# A nanobody against a tetratrico peptide repeat protein

The target is a tetratrico peptide repeat group 5 domain-containing protein from unclassified Opitutaceae.

Target sequence: MSDWKPILDAIIGSRHGGQIEALVPRLRDLDRRFPHIAEIQYQLAWTLDTLDRPAEALPYYEKALVLGLAEPNEHIGALIGLANCQRLDGAADRAVSTLQNARLQFPDNPELLPWLALALHAAGRPADAVRELVDVLLDTTEAPELMAQQRALRHHAGKL

Starting nanobody, numbered sequentially: QVQLVESGGGLVQAGGSLRLSCAASGYESRILSMGWFRQAPGKEREGVAAMVLFLDLTLYADSVKGRFTISRDKGKNTVYLQMDSLKPEDTATYYCAALFLINKDELEFHWGQGTQVTVSS

Backbone model:
Amino acid sequence: MSDWKPILDAIIGSRHGGQIEALVPRLRDLDRRFPHIAEIQYQLAWTLDTLDRPAEALPYYEKALVLGLAEPNEHIGALIGLANCQRLDGAADRAVSTLQNARLQFPDNPELLPWLALALHAAGRPADAVRELVDVLLDTTEAPELMAQQRALRHHAGKL
Amino acid sequence: QVQLVESGGGLVQAGGSLRLSCAASGYESRILSMGWFRQAPGKEREGVAAMVLFLDLTLYADSVKGRFTISRDKGKNTVYLQMDSLKPEDTATYYCAALFLINKDELEFHWGQGTQVTVSS
Repeated sequence: MSDWKPILDAIIGSRHGGQIEALVPRLRDLDRRFPHIAEIQYQLAWTLDTLDRPAEALPYYEKALVLGLAEPNEHIGALIGLANCQRLDGAADRAVSTLQNARLQFPDNPELLPWLALALHAAGRPADAVRELVDVLLDTTEAPELMAQQRALRHHAGKL
Repeated sequence: QVQLVESGGGLVQAGGSLRLSCAASGYESRILSMGWFRQAPGKEREGVAAMVLFLDLTLYADSVKGRFTISRDKGKNTVYLQMDSLKPEDTATYYCAALFLINKDELEFHWGQGTQVTVSS
């Protein structure tokens, strides 16, 4: 436990001083040495994702989620990352399923919903995507001008 | 209060099978993932199999792939570990573990008390 954390922190901390690609072999070596650490899986997934390598990132997001990320923001971030990698890898229907199941577990957190809309659009369901975006906008806005339009926007979005 | 109760351990001959179960109970917490870890005397605890319940996403240790299967009972917070083709190396105390969402934003791991699996030659 303690042996891997300083190494991971050093790898992550060097990201601004060099090429992100150089972090991949270092993170993979750390993963081989400490193979059941959810945070290492998450950082490896995120690094690959940032490098536009979603097919490679996807299994590391899965492993991070299975091992369990105790920080809720990282857990939700891994769900979003998994779904976005599924969408980018051509599995848009899987991305929709991942995010719809995730929102049942986190019903008070709107963070997932714009990503669900992106997945719906990629799955050939643009009307559903627009309805989700309108709904999350209206559910979260504090702008009085948008609040004044709420009933009309929900009505017309519901007819799409 | 959250509780995890394992059952199904025992003594079995090499090549045999056992099925472990883990039932989770508690108040209004949600269970996000459940899995099995094992620890043999003098060795570190290792992950065996786990799943993210709401995604049906599973992961296995390389040493058990093809022999062990994790599954769950839909509608109940119960997971099973089907252990086939058991080897003496599988002898260990098997622990259920689960990641709980407490309230809307707090995650906690909880562990069961363990069940002994002994595989004789």

All structures and binding outcomes here are computed, not measured.

## CDR2 and CDR3 contacts

Step 1 tests F54L in the nanobody's CDR2. Predicted verdict: a weaker binder than the starting design. F54 rests against target L79, N101 and Q105, and its backbone hydrogen-bonds to N101. The leucine variant yields no reliable bound structure, so the cause cannot be read from contacts. F54 stays.

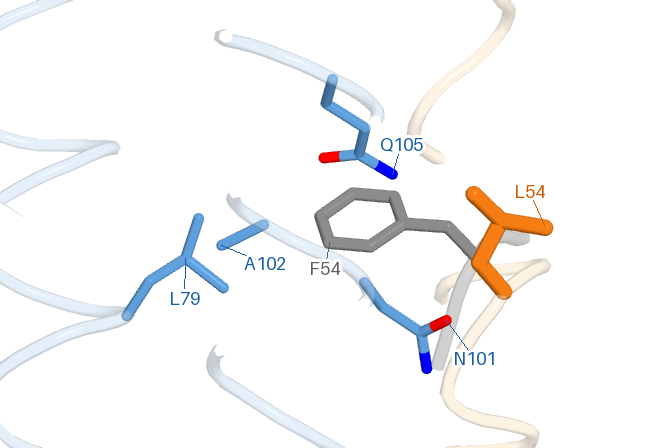
F54L near target L79, N101 and Q105, with the old side chain gray, the new one orange and target residues blue. Dashes in these pictures mark polar contacts in a single prediction; the discussion ignores those that don't recur across predictions.

Step 2 makes L107I/F109W in CDR3, and the computed binding call is improved. I107 keeps leucine's contacts with target A70, P72 and H75 and adds a backbone-to-backbone hydrogen bond with A70. Where F109 lay against target G68, W109 hydrogen-bonds to the backbone of L67, plausibly through its indole NH. Either mutation may be responsible, and both enter the working design.

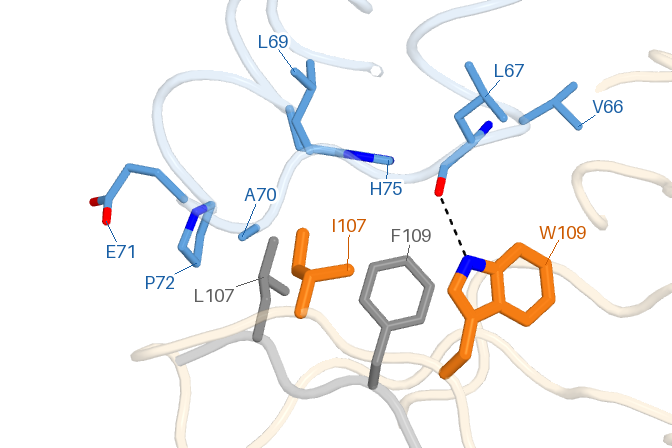
L107I/F109W beside target L67, A70, P72 and H75.

Step 3, L99T in CDR3, is predicted to bind less tightly than the working design. L99 covers target G68, whereas threonine only grazes L67 and G68. Glycine leaves the target's backbone exposed, and a short, polar side chain probably covers it poorly. L99 stays.

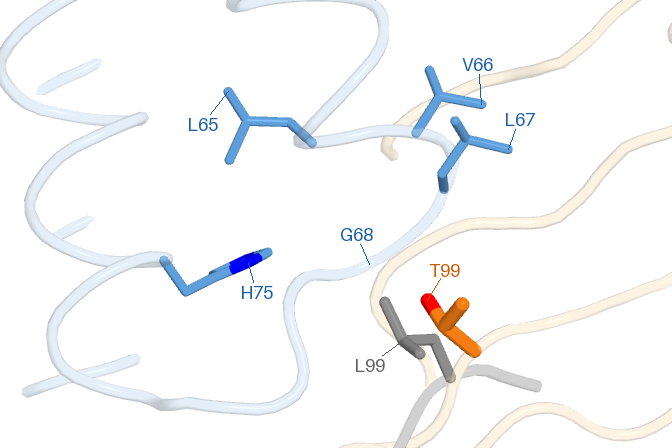
L99T beside target L67 and G68.

## CDR1 and its neighbours

Step 4 is S33N in CDR1. Predicted verdict: a far better binder. Serine hardly reaches target L65, but asparagine hydrogen-bonds to the backbone of both L65 and V66. These residues lie near a helix end, where carbonyls often lack partners, so the longer amide probably supplies a well-placed donor. Binder F54 also gains contact with target A102. N33 is carried forward.

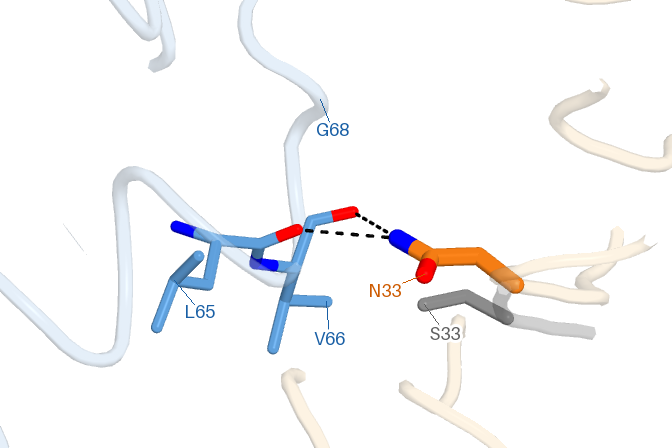
S33N beside target L65, V66 and G68.

For step 5, L101F in CDR3, computed binding is essentially unchanged. Both side chains lean on target F106, suggesting that an aromatic ring adds little here. A new hydrogen bond from binder R30 to the backbone of target Q105 brings no evident gain. L101 stays.

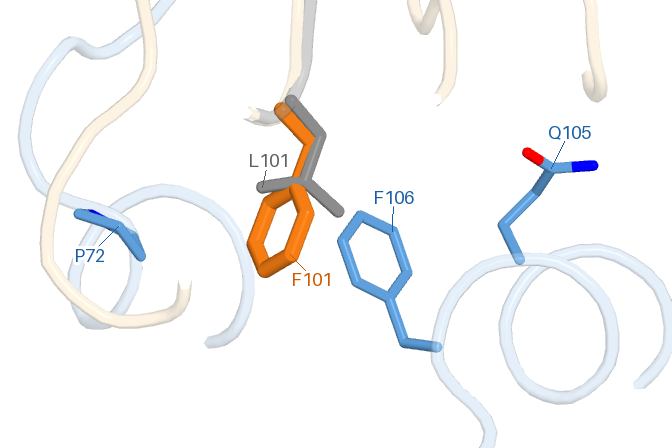
L101F near target P72, Q105 and F106.

Step 6, R30G in CDR1, is expected to bind more weakly than the working design. Neither residue holds a steady target contact, so any effect looks indirect. Binder L32 shifts from target F106 to Q105, and binder F54 loses target A102. Glycine may loosen the loop. R30 stays.

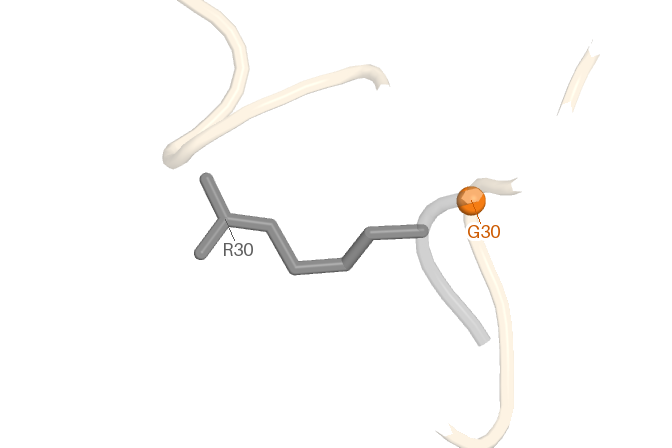
R30G, with no target residue close enough to be drawn.

Step 7 pairs L32S/V52N in CDR1 and CDR2. Predicted verdict: an improved binder. S32 gives up leucine's packing against target F106 and only brushes H75 and Q105. V52 sat against target L65 and V66, while N52 keeps the V66 contact and hydrogen-bonds to the L65 backbone.

Binder A50, L55 and L99 gain contacts with target V66, L65 and A70, respectively. Binder F54 loses target L79 and A102, and W109 loses its hydrogen bond. A second amide at the helix end is an attractive explanation, but neither mutation is tested alone. Both are kept.

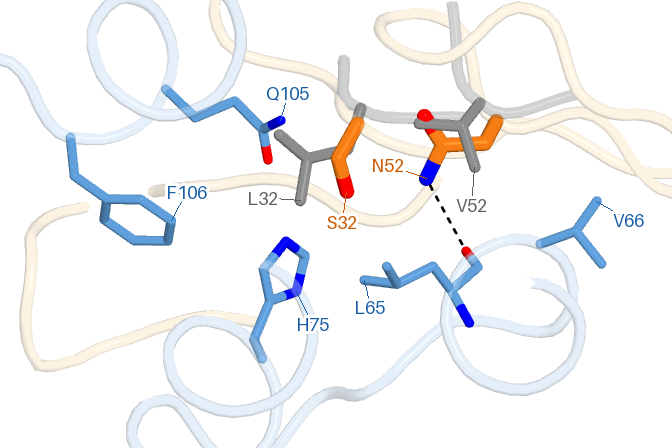
L32S/V52N near target L65, V66, H75, Q105 and F106.

For step 8, S32G/L55I, the computed call is greatly weakened binding. G32 lacks even serine's faint contacts. In CDR2, L55 bridges target L65 and T98, but isoleucine retains only L65, and binder L59 loses target V66. A more flexible CDR1, a poorly fitting branched side chain, or both could be the cause. Neither is kept.

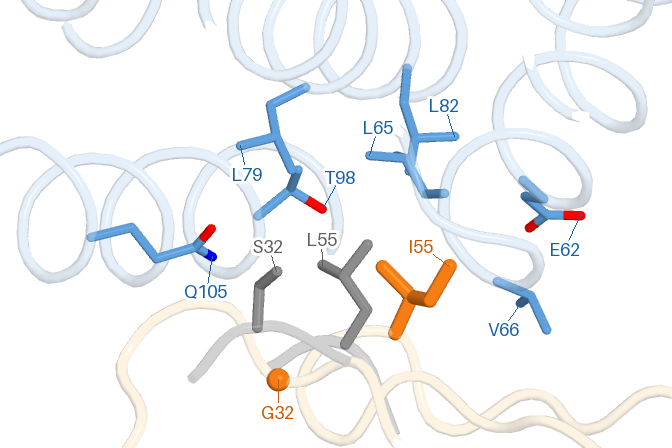
S32G/L55I near target L65, V66, T98 and Q105.

## Around target N101, F106 and P72

Step 9, F54A/L101V/D105N, is predicted to bind more tightly than the working design. A54 still touches target N101, but loses the backbone hydrogen bond and the Q105 contact. Binder position 101 moves from target Q105 to F106, a reasonable hydrophobic partner for valine. Binder N105, like the aspartate it replaces, scarcely meets target P72.

The contacts do not explain the gain, and no single mutation can be credited. Despite step 1, a ring at binder position 54 appears dispensable in this background. All three are carried forward.

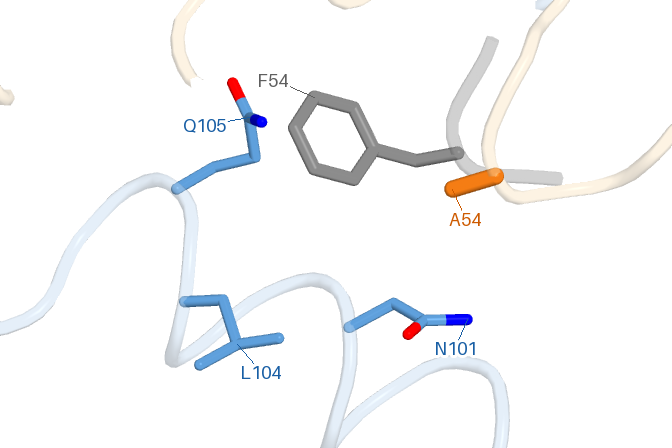
F54A near target N101, L104 and Q105.

Step 10 is I107P. Predicted verdict: a severely impaired binder. I107 now spans target A70, P72, H75 and F106, while proline reaches only the first two. Proline also lacks a backbone NH and constrains the loop, which may add to the cost of lost packing. I107 stays.

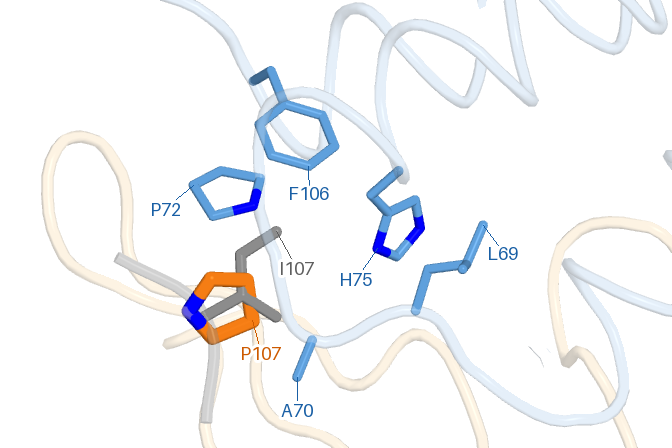
I107P beside target A70, P72, H75 and F106.

For step 11, A54K/T58V in CDR2, computed binding is about the same. Where alanine touched target N101, K54 hydrogen-bonds to it through the backbone and lies against Q105. Threonine and valine at binder position 58 both just skim target V66. Recovering contacts that F54 once made brings no net benefit in this pair, and neither mutation is kept.

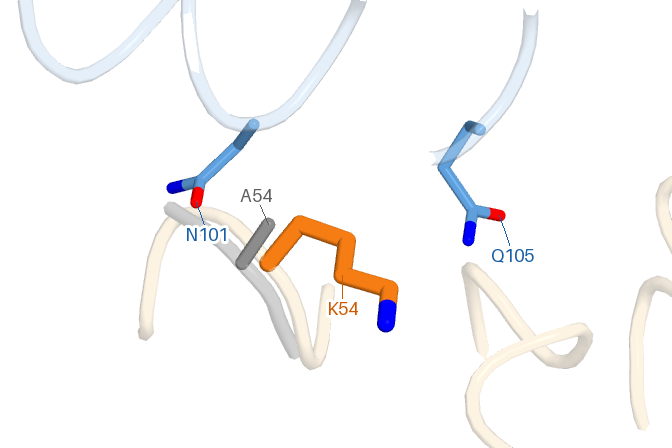
A54K near target N101 and Q105.

## The helix bearing target V66 and the adjoining loop

Step 12, L59T in CDR2, is expected to bind about as well as the working design. Leucine touches target K63, V66 and L67, and threonine keeps the latter two. Binder A50 also loses target V66. These lost contacts seem to contribute little, but L59 stays.

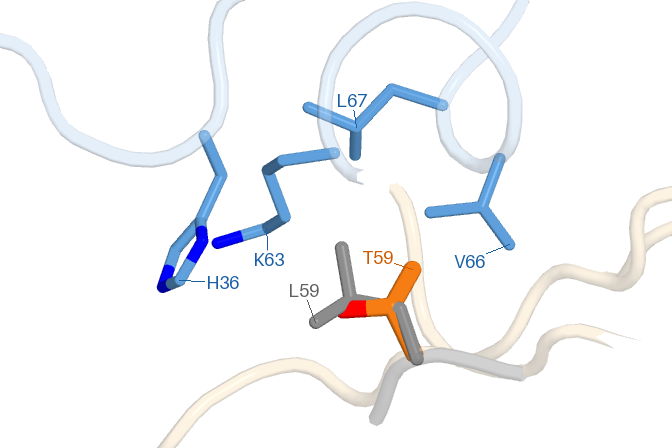
L59T beside target K63, V66 and L67.

Step 13 makes N33I/N105L. Predicted verdict: a far weaker binder. I33 rests on target V66, but its side chain cannot replace asparagine's hydrogen bonds to the L65 and V66 backbone. Binder position 105 remains barely in touch with target P72. Binder A50, N52 and W109 lose packing against target V66, L65 and G68, respectively. Together with step 4, this points toward N33, although N105L may contribute. Neither is kept.

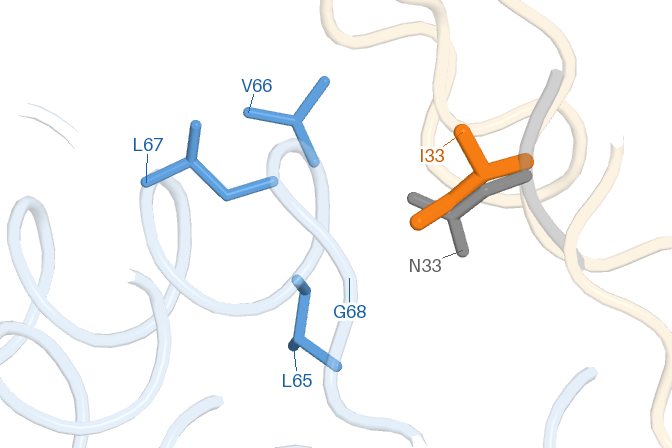
N33I beside target L65, V66 and G68.

For step 14, L59T/I107F, the computed call is weakened binding. T59 now touches only target V66, which binder A50 again loses. F107 meets the same target residues as isoleucine: A70, P72, H75 and F106. Because L59T alone made little difference, I107F is the likelier cause, perhaps through a poorer fit that the contacts do not reveal. Neither is kept.

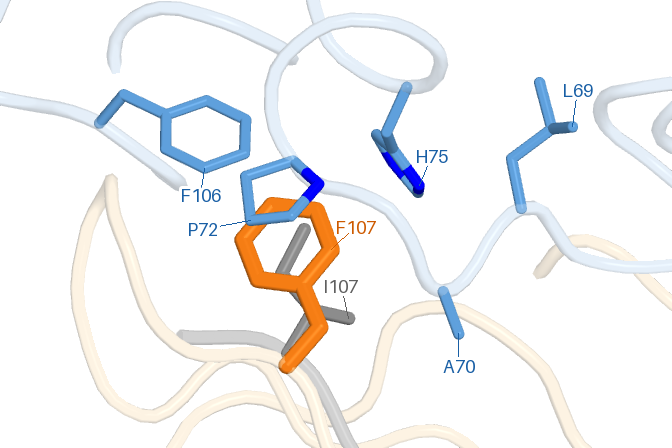
I107F beside target A70, P72, H75 and F106.

Step 15, L55E/L99R, is predicted to bind far less tightly than the working design. L55 nestles against target L65, L82 and T98, and L99 covers target G68, L69 and A70. The variant has no dependable modelled pose. Burying charges on these largely nonpolar patches is probably costly, though the two effects cannot be separated. Both leucines stay.

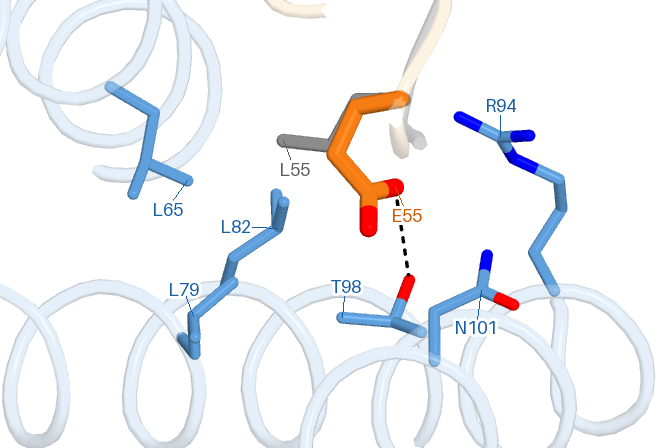
L55E near target L65, L82 and T98.

## What this target wants from a binder

The best design comes from step 9 and carries L32S/S33N/V52N/F54A/L101V/D105N/L107I/F109W. It is predicted to bind far better than the start, with a confidently modelled interface.

Final nanobody: QVQLVESGGGLVQAGGSLRLSCAASGYESRISNMGWFRQAPGKEREGVAAMNLALDLTLYADSVKGRFTISRDKGKNTVYLQMDSLKPEDTATYYCAALFVINKNEIEWHWGQGTQVTVSS

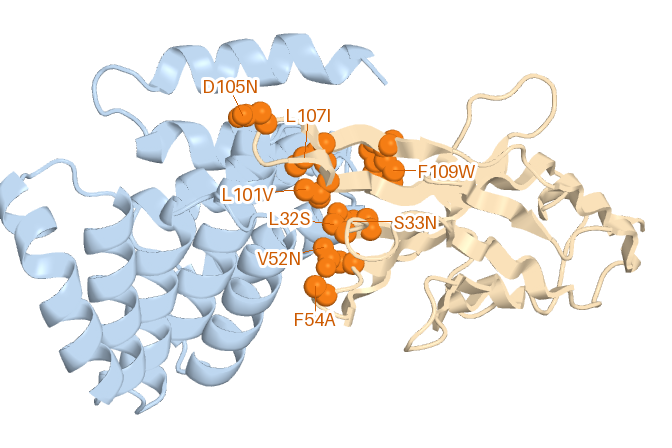
The whole final complex, with the target pale blue, the binder pale orange and side chains that differ from the start as orange spheres.

The predictions favor hydrogen-bond donors facing the backbone of target L65 and V66. Asparagine at binder position 33 has the clearest support, and N52 plausibly complements it.

Around these amides, they favor aliphatic packing: binder L55 against target L65, L82 and T98, binder L99 over target G68 to A70, and binder I107 against target A70, P72, H75 and F106. Binder W109 also covers target G68, though its benefit is never isolated. Binder positions 59 and 101 are more forgiving, and position 54 accommodates alanine or lysine in the later background, although leucine fared poorly at the start.

The predictions argue against threonine at binder position 99, proline at 107 and glycine at 30. With less certainty, because the mutations came in pairs, they also disfavor isoleucine at 33 or 55, glycine at 32, phenylalanine at 107, and charges at 55 and 99.